# Designing a minibinder against an HD domain-containing protein

The target is an HD domain-containing protein from the DPANN group.

Target sequence: MVFKRKLTKEEVRVLEKIIEFVEEKHHRAEGHDYSHVLEVCKHAIEISRKIREPVDPFVMLGGALLHDIGRVGAKTGRFHGIDGASRAEEFLESLVKNTTTIHRITRIIVRHTPTSHIPPQSTEEKVISDADDIERLGFMGMIRGIMGKKGTMEEIIEDRIHKRLGDYDRLFFNVSKKLALPHFKETTQVSKTLKKKLKERLSEIKEIESYKVIKDEEK

Starting binder sequence: SIEALLERMERILDRIEANPGNSDTAFEQLFRLAALIAKRSPEHGAALFRYILAMKSLSPRVRNRGLYKAEDEAGVNIDDLKALVAEELRR

A model of the two together, with the target as the first chain:
């Protein structure tokens, strides 16, 4: 067992209630659905089993399950980490008596995203940051990253290509890089294809515009 | 609630983006709201101060007030943020 300790019966009961809450809140498909949350949990468990640093299994799993709760029904993404931490704290106050434990979980939620400008510091925070980054990579990660975005197709795709190529470099643990590598190779291949298709599309637009200019000159 | 305060901050940010001129008052409102959140949750307040102080549309005068408020009124450690602000001011 990679974990230094077992979950208590009470911790299992609380995690079951967290799962119910998260499943209910994430049931809609917006790129941050319940399946994404479960995959982040899976990656977090895989990483924690292979690193030397000990993790608290309750804090880690609580953080993984709740990390994206701030995106459910959110108007914008500016404060989703902070908003998610606030929502998680409100939910956990009735279930977890130890406020230090609650704050360890909400720190994961705040720090899992670079938009909060506070980097992960604890081992649990780094594990969840890496697990979430792995889930952003690959063919499915690219699809998820596009879902629900606003803007022109070109703007959305260019933004995704730049961000996803950077996600690999932000990984904290070597085991995370090993787990991510097949997904990152997929990201690279999809990015090449999308860049090619966008270039072809732009060429078609320029050709049509050239035809219109010729017609206007004929008047 | 912190959520309600964040919603107010989002609306103010939308207003700043729509009319970036004469935004000093709007930024002062953002810092006031961040300070209220910091009193309830120092870590959330620190994140909000970092976000606001990194914005390029923020005037130097109001930015200096925000640094003051973060450190003295909200108790937020801002050493990294002073470095961030100094870097943003260089050309």
């Amino acid at each position: 067992m990679v974990f230094k300790r077992k979950l208590t019966k009470e911790e299992v009961r609380v995690l079951e209630k967290i799962i119910e809450f998260v499943e209910e809140k994430h049931h809609r498909a917006e790129g941050h659905d319940y399946s994404h949350v479960l995959e982040v949990c899976k990656h977090a468990i895989e990483i924690s089993r292979k690193i030397r640093e000990p993790v608290d299994p309750f804090v880690m799993l609580g953080g993984a399950l709740l990390h994206d709760i701030g995106r459910v029904g959110a108007k914008t993404g500016r404060f989703h980490g902070i908003d998610g931490a606030s929502r998680a704290e409100e939910f956990l106050e009735s279930l977890v008596k130890n406020t230090t434990t609650i704050h360890r979980i909400t720190r994961i939620i705040v720090r899992h995203t670079p938009t909060s400008h506070i980097p992960p510091q604890s081992t649990e925070e780094k594990v969840i940051s890496d697990a979430d980054d792995i889930e952003r990579l690959g063919f499915m990660g690219m699809i998820r990253g596009i879902m629900g975005k606003k803007g022109t197709m070109e703007e959305i795709i260019e933004d995704r290509i730049h961000k996803r190529l950077g996600d690999y470099d932000r990984l904290f643990f070597n085991v995370s890089k090993k787990l991510a590598l097949p997904h990152f190779k997929e990201t690279t291949q999809v990015s090449k294809t999308l860049k090619k298709k966008l270039k072809e599309r732009l060429s078609e637009i320029k050709e049509i515009e050239s035809y219109k200019v010729i017609k206007d000159e004929e008047k | 609630s912190i959520e309600a305060l964040l919603e107010r901050m989002e609306r103010i940010l939308d207003r700043i983006e729509a009319n970036p001129g004469n935004s000093d008052t709007a930024f002062e409102q953002l810092f006031r709201l961040a300070a209220l959140i910091a009193k309830r949750s120092p870590e959330h307040g620190a994140a909000l101060f970092r976000y606001i102080l990194a914005m390029k549309s923020l005037s130097p005068r109001v930015r200096n007030r925000g640094l003051y408020k973060a450190e003295d009124e909200a108790g937020v450690n801002i050493d990294d943020l002073k470095a961030l602000v100094a870097e943003e001011l260089r050309r």

Every structure and every effect on binding described here is a computational prediction, not a measurement.

## Variant 1

With aspartate in place of both Glu10 and Leu13 of the binder, and glutamate in place of Asp14, predicted binding trails that of the baseline, the starting design.

Originally, all three residues meet target Arg78: Glu10 and Asp14 form salt bridges, while Leu13 lies against it and target Phe79. The variant cannot be placed reliably on the target. Putting a charge beside that aromatic ring is a plausible cause.

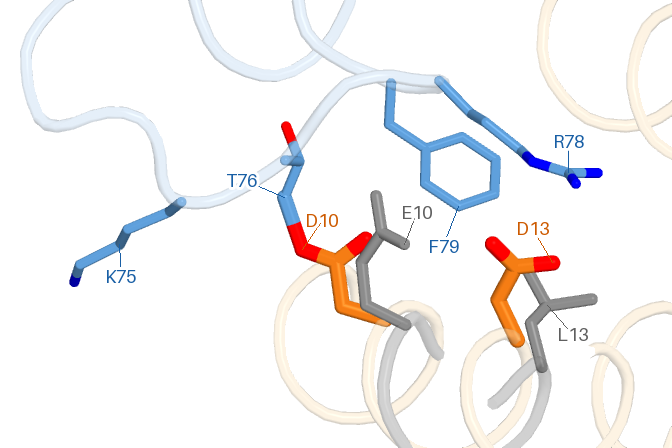
Aspartates in place of Glu10 and Leu13 near target Thr76, Arg78 and Phe79, with old side chains gray, new ones orange and target residues blue. Throughout, dashed lines are the polar contacts of just the one model drawn; only those that persist from model to model count as bonds in the text.

## Variant 2

Binding-wise, the variant with tyrosine in place of Ala47 and leucine in place of Arg50 is predicted to be essentially unchanged.

Position 47 trades target Ile82 for Val110 while keeping Ile118, and position 50 moves from target His117 to Ile118. The salt bridge from binder Glu43 to target Arg111 disappears. Gains and losses may cancel, and the baseline stays.

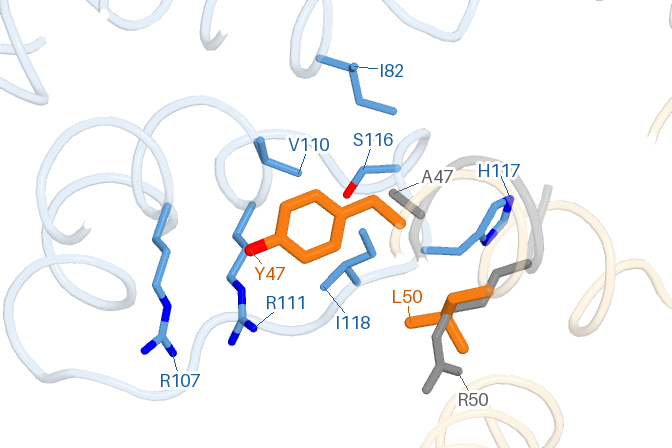
Tyrosine in place of Ala47 and leucine in place of Arg50, with target Ile82, Val110, His117 and Ile118.

## Variant 3

With lysine in place of Glu3 and glutamate in place of Leu13, the design is a weaker predicted binder than the baseline.

Lysine should relieve the repulsion between Glu3 and target Asp83, yet no dependable binding mode emerges. Suspicion again falls on an acid beside target Phe79, although neither mutation is tested alone.

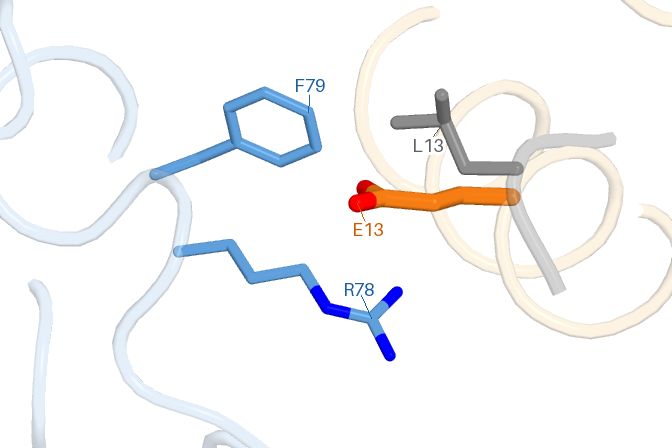
Glutamate in place of Leu13, with target Arg78 and Phe79.

## Variant 4

In the presence of aspartate in place of Leu6, valine in place of Glu10 and leucine in place of Asp14, modelled binding appears diminished.

Leu6 normally nestles against target Phe79, Ile82 and Asp83, where aspartate would bring charge to nonpolar side chains and repel the acid. The other mutations remove salt bridges to target Arg78. Each could contribute to the variant's uncertain placement.

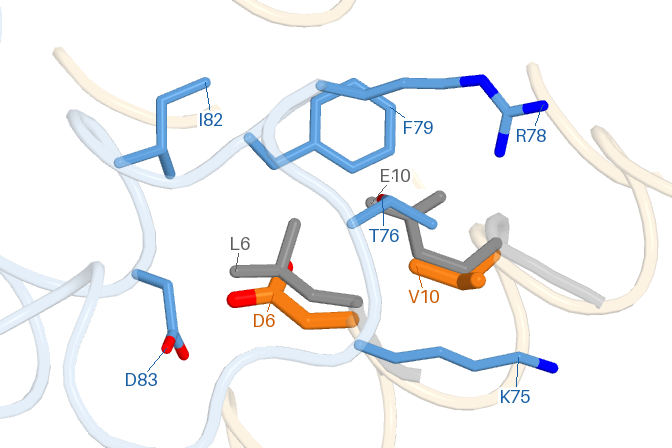
Valine in place of Glu10 and aspartate in place of Leu6, laid onto the earlier pose beside target Arg78, Phe79, Ile82 and Asp83.

## Variant 5

The predicted effect of methionine in place of Asp14 and glutamine in place of Glu17 is negative.

Both original acids pair with target Arg78, and neither replacement is charged. No trustworthy complex results, suggesting that these acids together help anchor the binder's first helix.

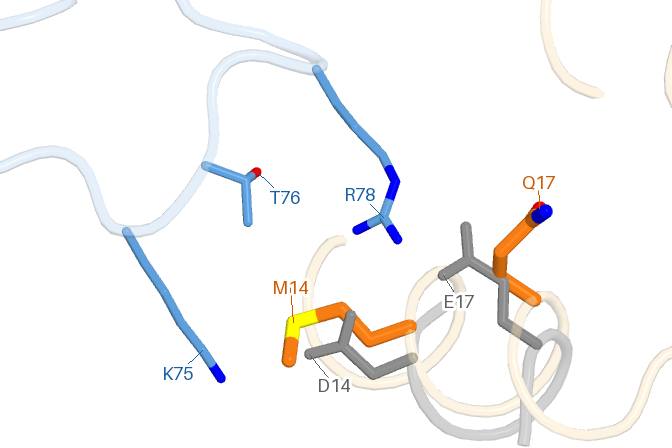
Methionine in place of Asp14 and glutamine in place of Glu17, laid onto the earlier pose near target Arg78.

## Variant 6

With glutamate in place of Leu13, arginine in place of Glu43 and serine in place of Ala47, computed binding falls short of the baseline's.

Glu43 lies against target Arg107 and pairs with Arg111, so arginine would face its own charge. The other mutations make nonpolar contacts polar, including Ala47's with target Ile82 and Ile118. The binder's position becomes uncertain, with no single culprit identifiable.

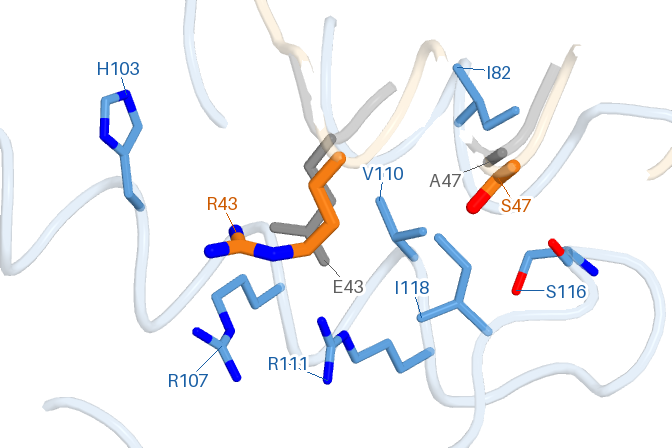
Arginine in place of Glu43 and serine in place of Ala47, laid onto the earlier pose beside target Ile82, Arg107, Arg111 and Ile118.

## Variant 7

The variant with isoleucine in place of Glu17 and arginine in place of Glu43 is predicted to be impaired in binding.

It gives up salt bridges to target Arg78 and Arg111 and finds no convincing fit. Adding positive charge opposite an arginine-rich surface probably compounds the loss.

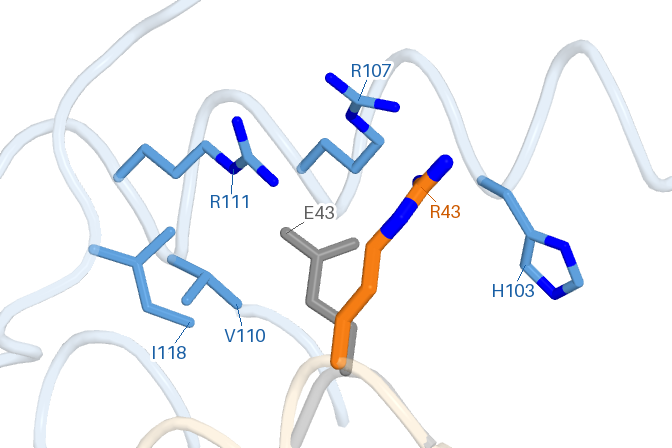
Arginine in place of Glu43, laid onto the earlier pose near target Arg107 and Arg111.

## Variant 8

With alanine in place of Leu13 and tyrosine in place of Glu43, the design is a stronger predicted binder.

Ala13 keeps target Arg78 but loses Phe79, which binder Met9 now touches. Tyr43 makes no consistent contact, while binder His44 gains target Ser86. The contacts do not clearly explain the gain, but evidently neither Leu13 nor the Glu43 salt bridge is essential. This becomes the baseline.

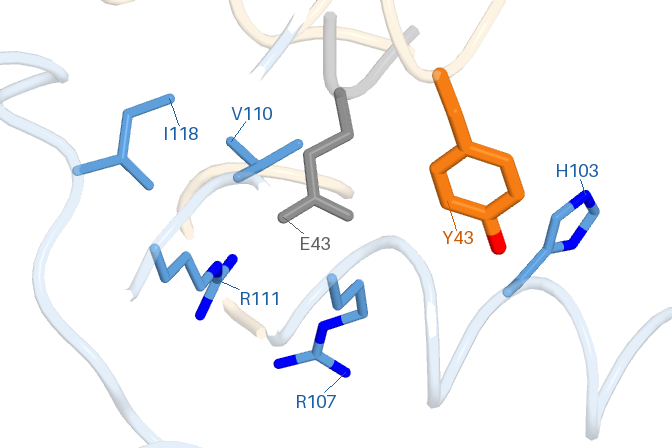
Tyrosine in place of Glu43, with target His103, Arg107, Val110 and Arg111.

## Variant 9

Given phenylalanine in place of Leu48, lysine in place of Arg50 and glutamine in place of Glu88, predicted binding appears greatly diminished.

In the baseline, Leu48 fits against target Phe79 and Ile82, Arg50 touches target Ile118, and Glu88 has no lasting contact. The variant cannot be positioned with confidence, perhaps because a rigid ring crowds the space that leucine fills.

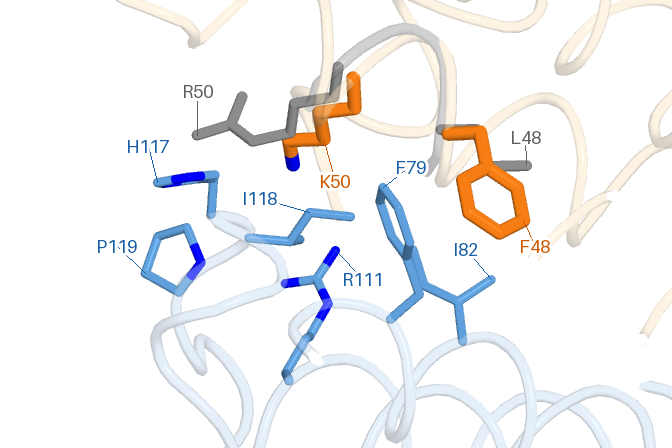
Phenylalanine in place of Leu48 and lysine in place of Arg50, with target Phe79, Ile82 and Ile118.

## Variant 10

The computed effect of alanine in place of Met9, phenylalanine in place of His44 and asparagine in place of Arg50 is strongly positive.

Phe44 keeps histidine's contacts with target Ile82, Ala85 and Ser86 and extends to Glu89, Thr106 and Val110. A larger, more hydrophobic ring plausibly fills this helical surface better. Asn50 exchanges contact with target Ile118 for a hydrogen bond to the His117 backbone, and Ala9 still touches target Phe79. The mutations share the credit and all enter the baseline.

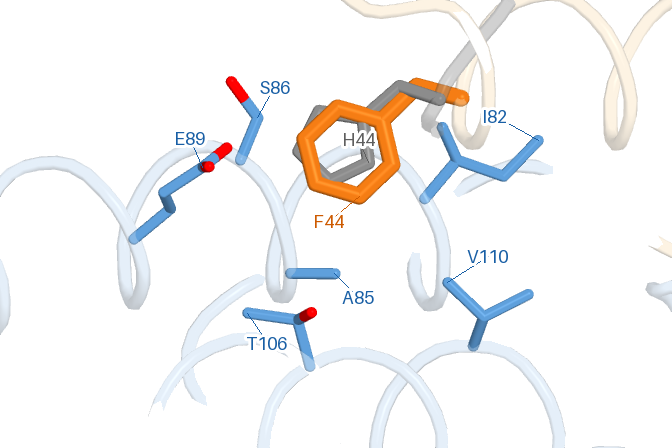
Phenylalanine in place of His44, with target Ile82, Ala85, Ser86, Glu89, Thr106 and Val110.

## Variant 11

With threonine in place of Ala9, lysine in place of Glu10 and isoleucine in place of Arg91, predicted binding lags far behind the baseline's.

Glu10 hydrogen-bonds to the target backbone from Gly77 to Phe79 and pairs with Arg78. Lysine abandons these bonds, pairing instead with target Asp83 while approaching the like-charged Arg87. Thr9 retains target Phe79, and position 91 only grazes the target either way, so the charge reversal is the likeliest cause.

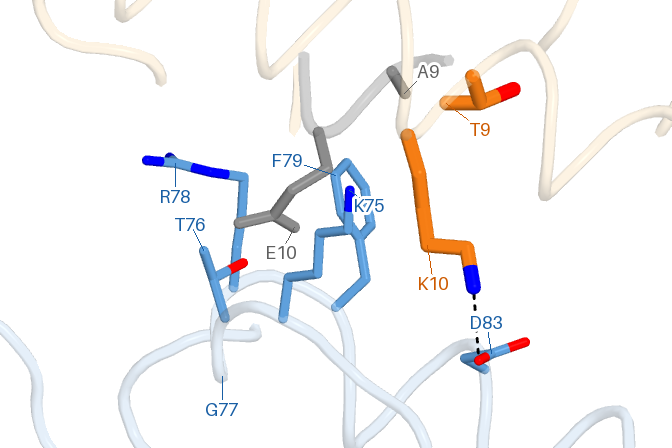
Lysine in place of Glu10 and threonine in place of Ala9, with target Gly77, Arg78, Phe79 and Asp83.

## Variant 12

The variant with aspartate in place of Glu10 and isoleucine in place of both Val76 and Val85 is about unchanged in modelled binding.

The shorter acid loses hydrogen bonds to the target loop but keeps the Arg78 salt bridge, hinting that charge matters more than length. Neither isoleucine settles against the target. The baseline stays.

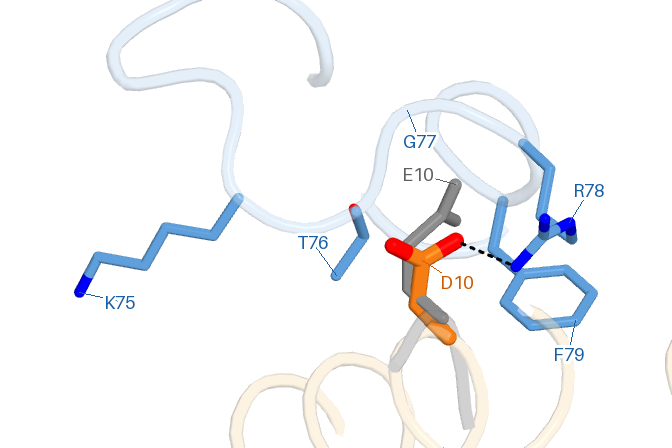
Aspartate in place of Glu10, with the target loop from Lys75 to Phe79.

## Variant 13

With aspartate in place of Glu10 and glutamine in place of Tyr51, the design is predicted to bind about as effectively as the baseline.

Asp10 again pairs with target Arg78. Tyr51 lies against target Arg78, Phe79 and His117 and hydrogen-bonds to Arg78. Glutamine keeps the Phe79 contact and bonds to the backbones of target Arg78 and Thr115, apparently compensating for the lost ring. Neither mutation is adopted here.

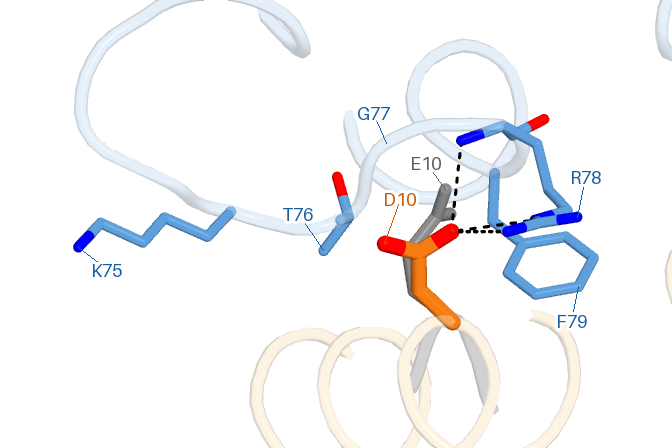
Aspartate in place of Glu10, with target Thr76, Arg78 and Phe79.

## Variant 14

In the presence of aspartate in place of Glu10, glutamine in place of Tyr51 and glycine in place of Glu71, computed binding appears enhanced.

Asp10 and Gln51 behave much as in variant 13. Binder Asn50 adds a hydrogen bond to the target Ser116 backbone, and binder Ala54 reaches target His117. Only Gly71 distinguishes the two variants, yet position 71 has no steady contact before or after, so its effect is presumably indirect. All three mutations join the baseline.

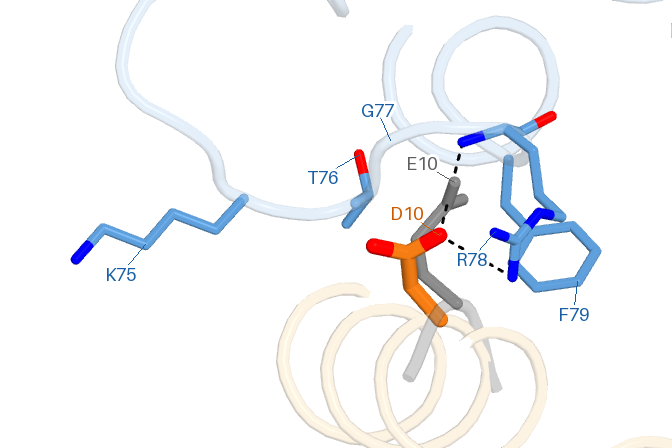
Aspartate in place of Glu10, beside target Thr76, Arg78 and Phe79.

## Variant 15

The predicted effect of isoleucine in place of Ala13, phenylalanine in place of Asp14 and leucine in place of Gln51 is strongly negative.

Ile13 gains target Phe79, Phe14 touches target Thr76, and Leu51 rests on target Arg78 and Phe79. However, Asp14's salt bridge and Gln51's backbone hydrogen bonds vanish. Nonpolar contact seems a poor substitute for these polar anchors.

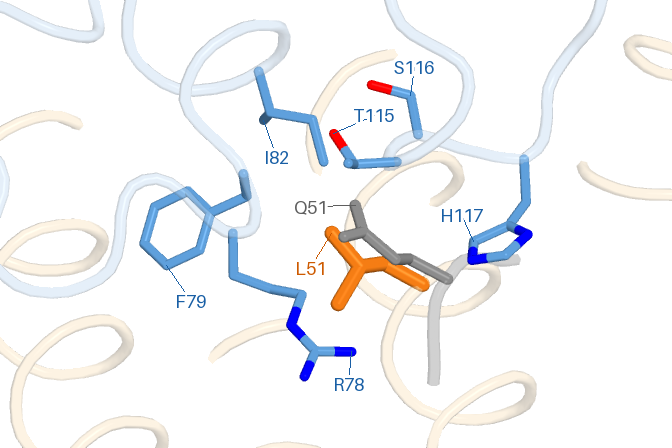
Leucine in place of Gln51, with target Arg78, Phe79 and Thr115.

## Variant 16

With glutamine in place of Leu6, leucine in place of Ala9 and alanine in place of Phe44, modelled binding falls far below the baseline's.

Gln6 hydrogen-bonds to target Arg87 but lets go of Thr76, Phe79 and Ile82. Ala44 merely brushes target Ile82 and Ser86, vacating the surface the ring covered. Leu9 keeps target Phe79, which probably cannot offset so much lost hydrophobic contact.

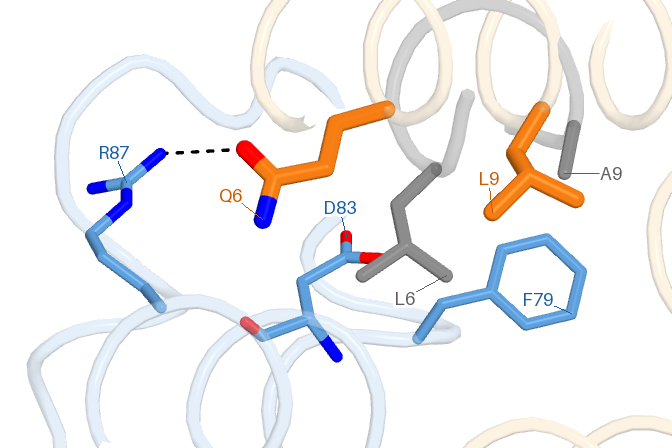
Glutamine in place of Leu6 and leucine in place of Ala9, with the old binder laid onto the new pose beside target Phe79, Asp83 and Arg87.

## Variant 17

The variant with asparagine in place of Glu3, histidine in place of Leu6 and serine in place of Tyr43 is predicted to be severely impaired in binding.

In the current baseline, Tyr43 lies along target His103, Arg107 and Val110 and hydrogen-bonds to Arg111. Serine is probably too short to do likewise, and histidine makes position 6 more polar. Despite removing Glu3's repulsion with target Asp83, the variant has no reliable placement.

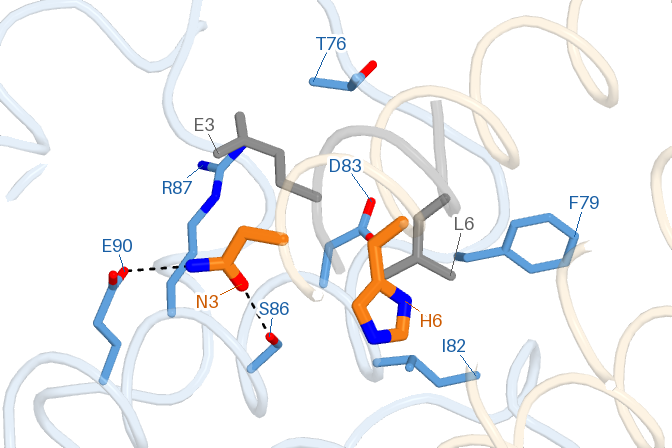
Histidine in place of Leu6 and asparagine in place of Glu3, with target Phe79, Ile82, Asp83 and Arg87.

## What this target wants

Variant 14 is the best design overall. It combines the mutations of variants 8, 10 and 14, has a confidently modelled interface and is predicted to bind far better than the starting design.

Final binder sequence: SIEALLERADRIADRIEANPGNSDTAFEQLFRLAALIAKRSPYFGAALFNQILAMKSLSPRVRNRGLYKAGDEAGVNIDDLKALVAEELRR

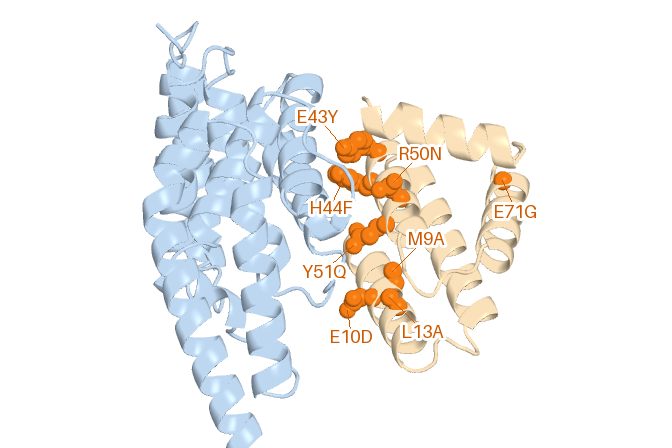
The final complex, with the target pale blue, the binder pale orange and side chains that differ from the start as orange spheres.

The predictions favor a hydrophobic center on the binder's first and third helices: leucines at 6 and 48 against target Phe79 and Ile82, and phenylalanine at 44 reaching from target Ile82 to Val110. Alanine suffices at 9 and 13.

Around that center, they favor acids at binder positions 10, 14 and 17 facing target Arg78, with either acid serving at 10. Asn50 and Gln51 suit the target's exposed backbone at Arg78 and from Thr115 to His117, although tyrosine also serves at 51. Binder Tyr43 suits the surface around target Arg107 and Arg111, while the benefit of binder Gly71 remains unexplained.

Because mutations were always combined, the warnings are inferences. The predictions disfavor polar residues at binder position 6, acids at 13, positive charge at 10 or 43, a small residue at 44, extra bulk at 48, and trading the acids around target Arg78 for uncharged side chains.